# Mutating a minibinder against a zinc resistance-associated protein

An arginine projects from a helix of the target, and the starting binder surrounds it with acidic and hydrophobic side chains. This residue belongs to a largely basic site on the zinc resistance-associated protein from Hydrocarboniphaga, whose sequence here may represent a single domain. The binder is a helical protein of 93 residues. All structures and outcomes below are computed rather than measured, so real binding may differ.

Target sequence: MRRSITIAALAAGLALSSAAFANEEGGPGRHGPGPHRGGPFMHELRNLELSDSQREQIRGFLKAQREQGQSDRKAQFELRRSFELATPGTAQFQSLTQQLADAEATEARNRVQQMASLRSQVYGVLTPAQRSELAAELAKRPVPPREN

Starting binder: MIEEYFDPIEEAVDKENANAAFRALIDLEEYLAGAFEGPNENVEEYFERIMKLSDEAYENPDLSAEEKKALFKKAKKEALEAEEEIEEEEEAA

Modelled complex:
Amino acid sequence: MRRSITIAALAAGLALSSAAFANEEGGPGRHGPGPHRGGPFMHELRNLELSDSQREQIRGFLKAQREQGQSDRKAQFELRRSFELATPGTAQFQSLTQQLADAEATEARNRVQQMASLRSQVYGVLTPAQRSELAAELAKRPVPPREN
Amino acid sequence: MIEEYFDPIEEAVDKENANAAFRALIDLEEYLAGAFEGPNENVEEYFERIMKLSDEAYENPDLSAEEKKALFKKAKKEALEAEEEIEEEEEAA
Repeated sequence: MRRSITIAALAAGLALSSAAFANEEGGPGRHGPGPHRGGPFMHELRNLELSDSQREQIRGFLKAQREQGQSDRKAQFELRRSFELATPGTAQFQSLTQQLADAEATEARNRVQQMASLRSQVYGVLTPAQRSELAAELAKRPVPPREN
Repeated sequence: MIEEYFDPIEEAVDKENANAAFRALIDLEEYLAGAFEGPNENVEEYFERIMKLSDEAYENPDLSAEEKKALFKKAKKEALEAEEEIEEEEEAA
């Protein structure tokens, strides 16, 4: 039996905005992708008429998320560096391989949870009309390419 | 390029377009978070200092549009200098 993996790419909305993102998302040099705060959801907020109070609250949510992950990022970067320096075939290399895999999996889960938390917080300050408009704008986004 | 993320903010502030400024600030922070990522204590300090300046420029109701633009230009200059300093440290290593 063949199993097909269907990839639902919520981040595809950011990738569709421009080829200029290629260097930031995985291009050469010193980068991996930075935190994507809500992905297409935050991008589509631009179509809403937000009050000063709503903007202030949303900015507060973003600032809190910014402060939340700093020490974890440092530890993860140091772990990646240690892995890069380890000699293949040693017990240390095998141990660092497992630690890095676990850290990468945890980071991915935390990123999704942070996106979900931010989306919930933002929806909490929007009016029902704004929520409906945002949902309509999100529904207009292109569907990611299918593998069939 | 850092300029692509600061220029829209300066334009939005100049036009007093609060929604455009809000969106541009979100985009700037996302870019800087990726650009200043790493275990180096200086990298996180640069990111926080640049964002503190940018947040103050956006939030402070007592600033004129010109004063806000001046703060964003200062934040842009600090971001460019920080990027150069990080590159020099990486080359020296």

The arginine is target Arg66, which meets binder Glu29 from helix 2 and Phe47, Met51 and Asp55 from helix 3. Every mutation is made in the binder, and each mutant is built on and compared with the current lead, initially the starting design.

## 1. Positions 29, 31 and 51

With lysine in place of Glu29, arginine in place of Tyr31 and lysine in place of Met51, the mutant comes out far behind in the prediction and is discarded. No reliable complex emerges. Glu29 forms salt bridges with target Arg37 and Arg66, Met51 rests against that same Arg66, and Tyr31 has no consistent contact. Lysines beside these arginines probably turn attraction into repulsion.

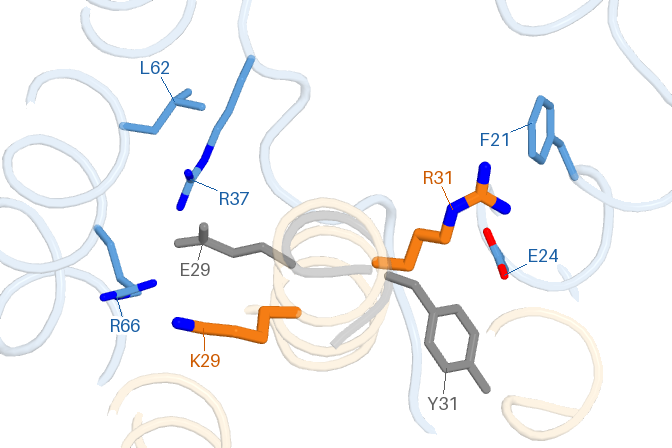
Arginine 31 and lysine 29, overlaid on the earlier pose near target Arg37, Leu62 and Arg66, with old side chains gray, new ones orange and target residues blue. These views use one predicted model apiece and draw its polar contacts as dashes; some don't hold up in repeat predictions, and the text doesn't count them.

## 2. Positions 37 and 59

Tyrosine in place of Glu37, together with glutamine in place of Glu59, is predicted to be damaging, and the lead stands. The placement of the binder becomes uncertain. Removing Glu37 from a loop near target Glu107 could relieve repulsion, but neutral glutamine cannot keep the salt bridges from Glu59 to target Arg59 and Lys63. That loss may outweigh any relief.

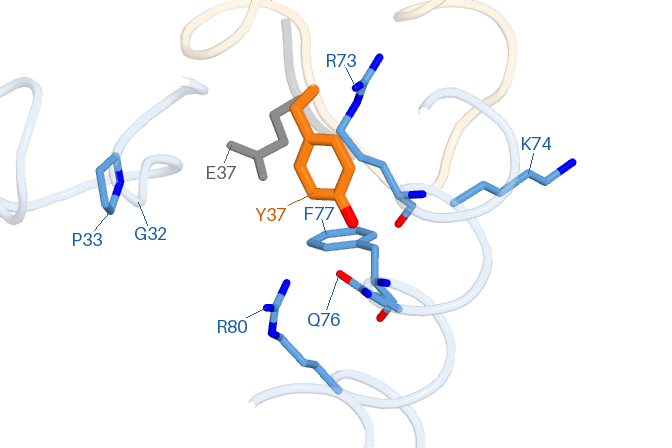
Tyrosine in place of Glu37, overlaid on the earlier pose near target Arg73, Phe77 and Arg80.

## 3. Positions 22 and 26

Given tyrosine in place of Phe22 and valine in place of Ile26, computed binding goes down sharply, and neither mutation is kept. The mutant finds no dependable position. In the lead, Phe22 lies against target Leu50, Arg55 and Ile58, while Ile26 touches target Leu62. A hydroxyl may be hard to bury in this greasy patch, and the shorter valine may leave a gap.

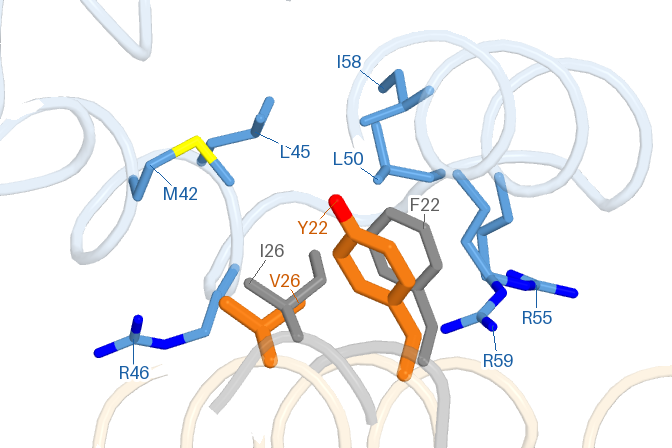
Tyrosine 22 and valine 26 of the binder, with target Met42, Leu50, Arg55 and Ile58.

## 4. Positions 29 and 90

A mutant with tyrosine in place of Glu29 and lysine in place of Glu90 is predicted to bind much worse and is set aside. Its docking is unresolved. Glu90, in helix 4, has no regular target partner, so the likelier cause is position 29, where tyrosine lacks the charge to pair with target Arg37 and Arg66.

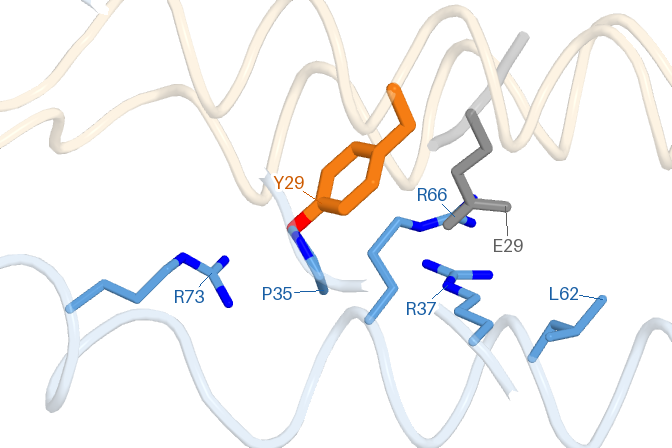
Tyrosine in place of Glu29, overlaid on the earlier pose near target Arg37 and Arg66.

## 5. Positions 34 and 48

Serine in place of Gly34, with methionine in place of Glu48, is predicted to be advantageous, and this mutant becomes the current lead. Whereas Glu48 lies against target Gln70, Met48 also reaches target Arg66 and Glu67. Its flexible nonpolar chain plausibly suits the hydrocarbon stems of these polar residues. Position 34 makes no lasting contact either way, although serine may steady helix 2.

As the binder shifts, its Asn19 gains hydrogen bonds to target Glu49 and the backbone of target Leu50, and its Ile26 leaves target Leu62. Neither mutation can take sole credit.

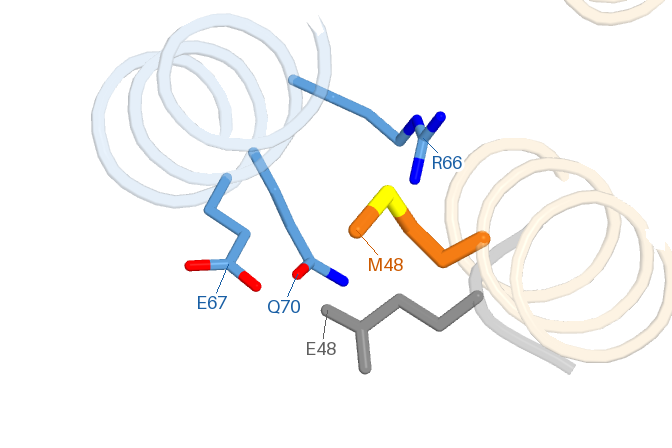
Methionine in place of Glu48, with target Arg66, Glu67 and Gln70.

## 6. Positions 55 and 58

Asparagine in place of Asp55 and phenylalanine in place of Tyr58 put the mutant far behind in the prediction, leaving the lead unchanged. The complex is no longer well defined. Asp55 forms salt bridges with target Arg59 and Arg66 and touches target Lys63, while Tyr58 leans on target Arg59. Both mutations roughly preserve shape, which suggests that the lost charge, the lost hydroxyl or both matter.

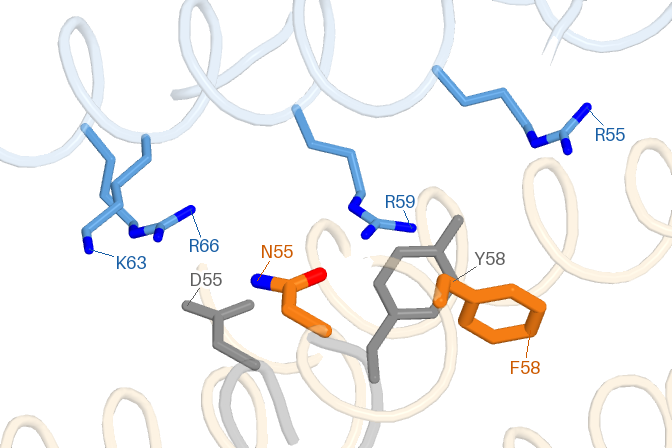
Asparagine 55 and phenylalanine 58 of the binder, with target Arg59, Lys63 and Arg66.

## 7. Positions 26 and 47

The pairing of proline in place of Ile26 with tyrosine in place of Phe47 is predicted to be severely damaging and is dropped. No trustworthy arrangement results. In the current lead, Ile26 touches target Met42 and Phe47 lies against target Arg66. Proline lacks the backbone hydrogen that a helix needs and may distort helix 2, obscuring any effect of the tyrosine.

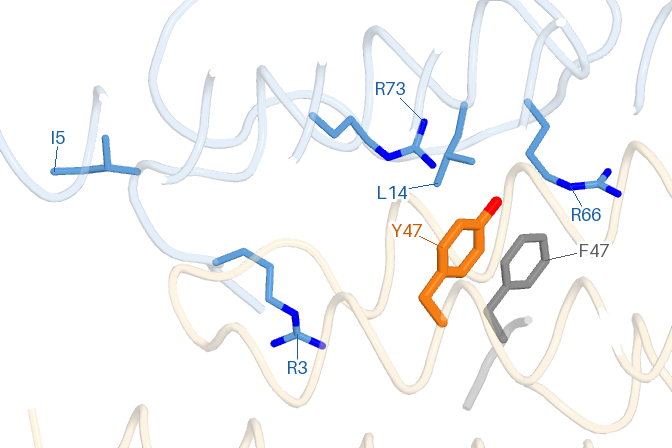
Tyrosine in place of Phe47, with target Arg66 and Arg73.

## 8. Positions 29, 34 and 36

With aspartate in place of Glu29 and leucine in place of both Ser34 and Phe36, computed binding falls steeply, so the lead is retained. Asp29 preserves the salt bridge with target Arg66, and position 34 still has no stable partner. In a shifted pose, Leu36 gains contact with target Arg73, and binder Ile86 meets target Ile7. These contacts do not explain the loss.

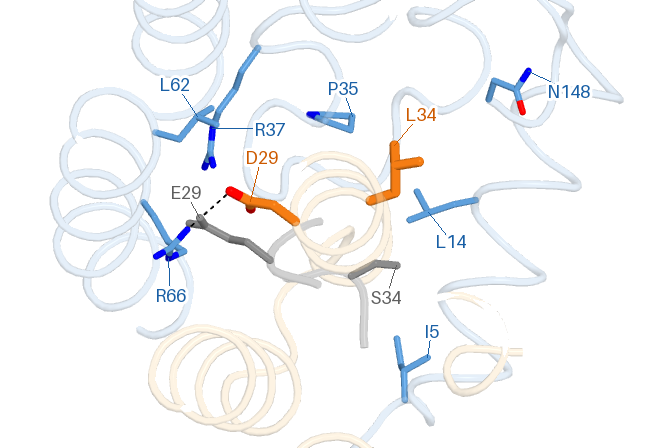
Aspartate 29 and leucine 34 of the binder, with target Pro35, Arg37, Leu62 and Arg66.

## 9. Positions 25, 47 and 58

This mutant carries serine in place of Leu25, tyrosine in place of Phe47 and arginine in place of Tyr58; it is predicted to bind far worse and goes no further. Its position on the target is unclear. Leu25 and Tyr58 both contact target Arg59, and Phe47 contacts target Arg66. Serine offers little packing surface and arginine brings a like charge, so target Arg59 probably loses support.

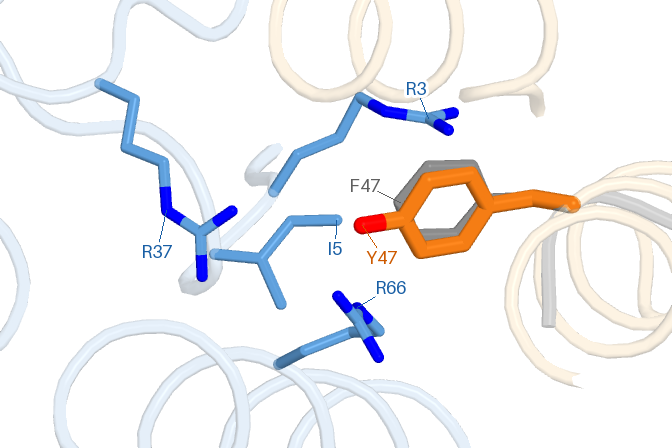
Tyrosine in place of Phe47, overlaid on the earlier pose near target Arg37 and Arg66.

## 10. Positions 18 and 29

Glutamate in place of Ala18, combined with leucine in place of Glu29, comes out far behind in the prediction and is not adopted. The binder has no settled placement. Ala18 only grazes target Arg55, whereas Glu29 pairs with target Arg66. Leucine cannot form that salt bridge, and an acid added elsewhere apparently does not compensate.

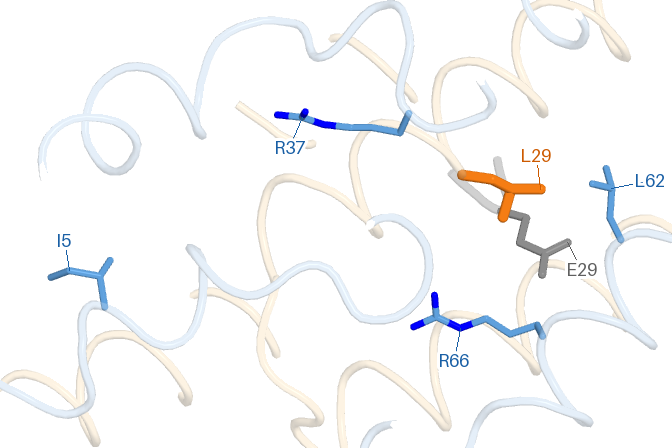
Leucine in place of Glu29, with target Arg37, Leu62 and Arg66.

## 11. Positions 47 and 48

For aspartate in place of Phe47 and glutamate in place of Met48, computed binding drops greatly, and the lead holds. No credible complex is found. Both original residues cover target Arg66, with Met48 extending to target Glu67 and Gln70. Acids might seem natural partners for an arginine, but this part of the interface appears to need nonpolar bulk.

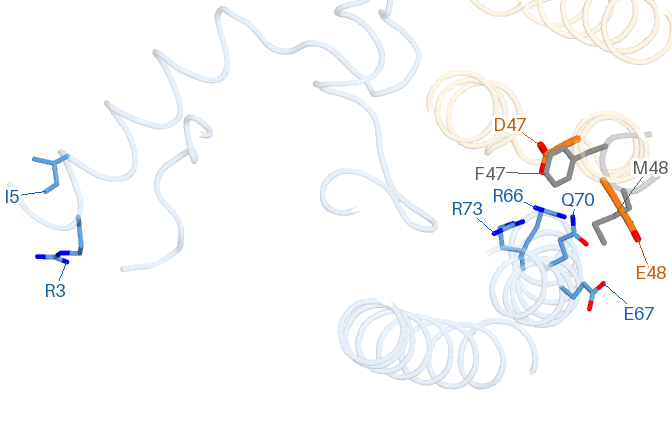
Aspartate 47 and glutamate 48 of the binder, with target Arg66, Glu67 and Gln70.

## 12. Positions 37, 55 and 58

Isoleucine in place of Glu37, alanine in place of Asp55 and threonine in place of Tyr58 are together predicted to be highly damaging, and all are discarded. The docking is again indeterminate. Glu37 merely brushes target Pro33 and Gly34 in this lead. More probably, the harm comes from losing the Asp55 salt bridges to target Arg59 and Arg66, along with the ring against target Arg59.

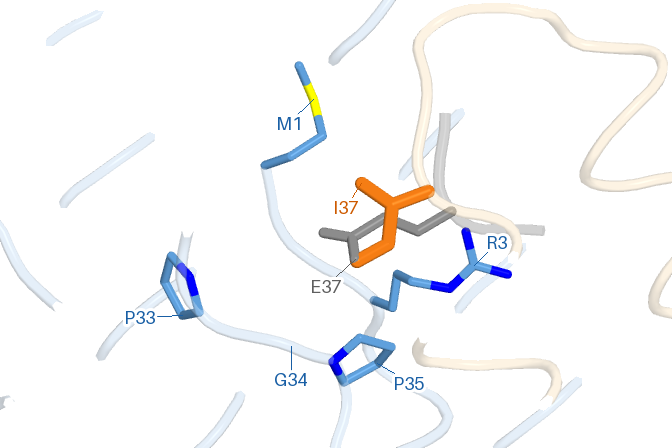
Isoleucine in place of Glu37, overlaid on the earlier pose near target Pro33, Gly34 and Pro35.

## 13. Positions 19 and 90

With glutamine in place of Asn19 and arginine in place of Glu90, the mutant is predicted to bind better and takes over as the current lead. Asn19 forms hydrogen bonds with target Glu49, Arg55 and the Leu50 backbone. Gln19 keeps target Arg55 but bonds to the backbone of target Arg46 and Leu48, perhaps helped by its longer reach.

The pose adjusts, bringing binder Ile26 against target Arg46 and Leu62, and binder Phe36 against target Pro33. Position 90 still has no steady contact, though an indirect contribution remains possible.

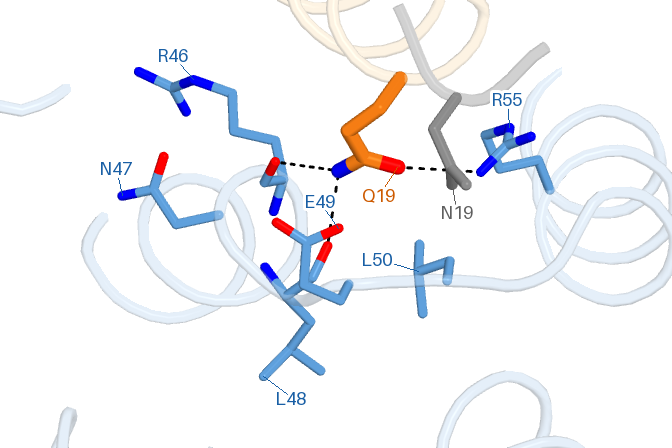
Glutamine in place of Asn19, with target Arg46, Leu48, Glu49, Leu50 and Arg55.

## 14. Positions 26, 39 and 61

Computed binding goes up with leucine in place of Ile26 and lysine in place of both Pro39 and Pro61, making this mutant the current lead. Leu26 keeps contact with target Met42 and Arg46, gives up target Leu62 and adds a backbone hydrogen bond to target Arg46. Leucine generally suits a helix better than isoleucine does. In the loops, Lys39 skims target Phe77 as proline did, and Lys61 newly grazes target Glu56.

The binder moves, so that its Glu29 gains a salt bridge with target Arg59, and its Glu37 pairs with target Arg37 and lies against target Arg73. Binder Phe36 and Phe47 leave target Pro33, and Phe47 also leaves target Gly34. The gain may owe as much to this repositioning as to any single side chain.

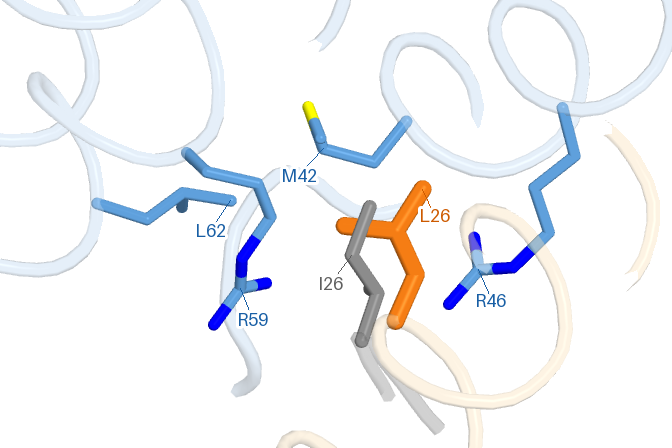
Leucine in place of Ile26, with target Met42, Arg46, Arg59 and Leu62.

## 15. Positions 19, 33 and 51

Tyrosine in place of both Gln19 and Ala33, with aspartate in place of Met51, is predicted to bind much worse, so the lead stays. The mutant cannot be placed with confidence. Gln19 bonds to target Arg55 and the Leu48 backbone, a pattern that a rigid ring is unlikely to reproduce. Tyrosine may also crowd target Arg37, which Ala33 just reaches, and aspartate removes the nonpolar surface of Met51 from target Arg66.

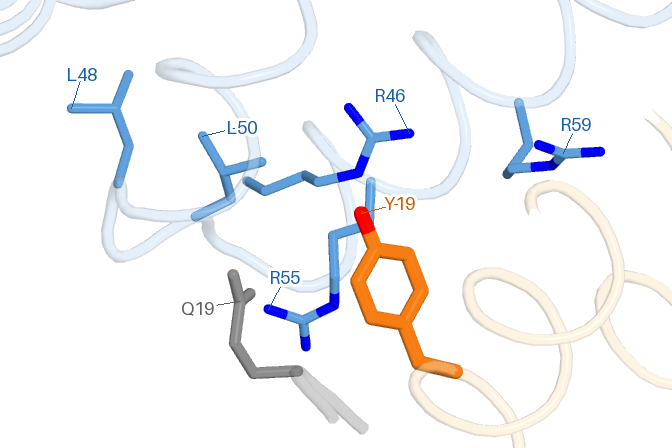
Tyrosine in place of Gln19, overlaid on the earlier pose near target Arg46, Leu48 and Arg55.

## 16. Positions 29 and 47

A mutant with aspartate in place of Glu29 and tyrosine in place of Phe47 comes out behind in the prediction and is not kept. In a shifted pose, Tyr47 still lies against target Arg66. Glu29 bridges target Arg37, Arg59 and Arg66, but Asp29 retains only the last. The shorter acid seems to have suitable charge but too little reach, though the hydroxyl on Tyr47 may also contribute.

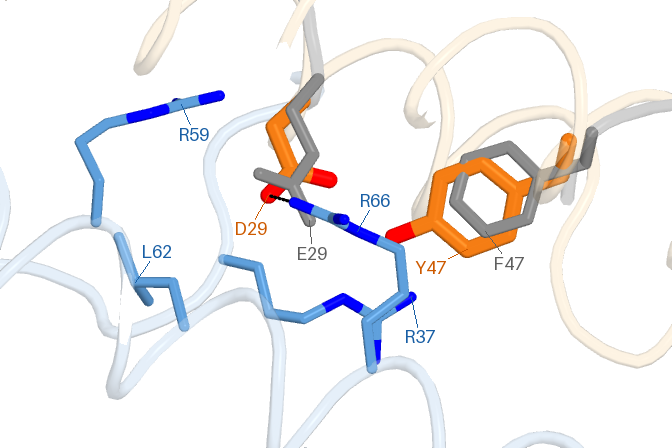
Aspartate 29 and tyrosine 47 of the binder, with target Arg37, Arg59, Leu62 and Arg66.

## What this target asks of a binder

Mutant 14 is the best design overall. It is predicted to bind far better than the start, with a confidently modelled interface, and it carries forward Gln19, Leu26, Ser34, Lys39, Met48, Lys61 and Arg90.

Final binder: MIEEYFDPIEEAVDKENAQAAFRALLDLEEYLASAFEGKNENVEEYFMRIMKLSDEAYENKDLSAEEKKALFKKAKKEALEAEEEIEEEREAA

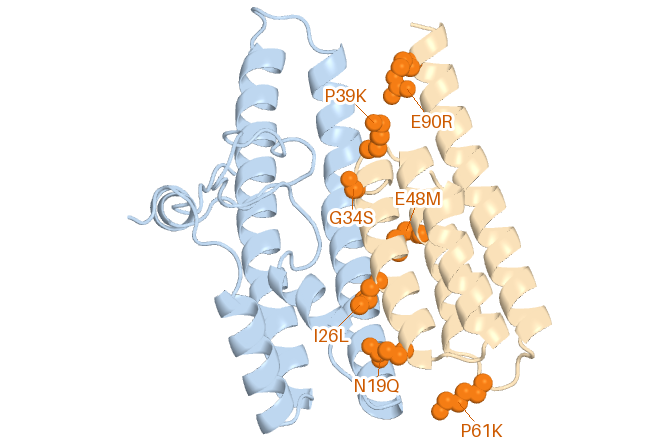
The whole final complex, with the target pale blue, the binder pale orange and side chains that differ from the start as orange spheres.

The predictions favor giving the target's arginines both a counter-charge and a surface to lie against. Binder Glu29 pairs with target Arg37, Arg59 and Arg66, and binder Asp55 with the latter two. Binder Phe47, Met48 and Met51 cover target Arg66, while binder Leu25 and Tyr58 support target Arg59. Further acids extend the network: binder Asp27 and Glu30 meet target Arg46, binder Glu37 and Glu44 meet target Arg73, and binder Glu59 meets target Lys63.

Along helix 2, the predictions favor phenylalanine at 22 against target Leu50 and Ile58, leucine at 26 against target Met42 and Arg46, and glutamine at 19 for hydrogen bonds to target Arg55 and the nearby backbone.

They disfavor shortening, neutralizing or reversing the acid at 29, removing the acid at 55, putting charges at 47 or 51, losing Tyr58 and placing proline within helix 2. Because every mutant combines mutations, these preferences are inferences, best supported at position 29, where each replacement appears only in mutants predicted to bind worse.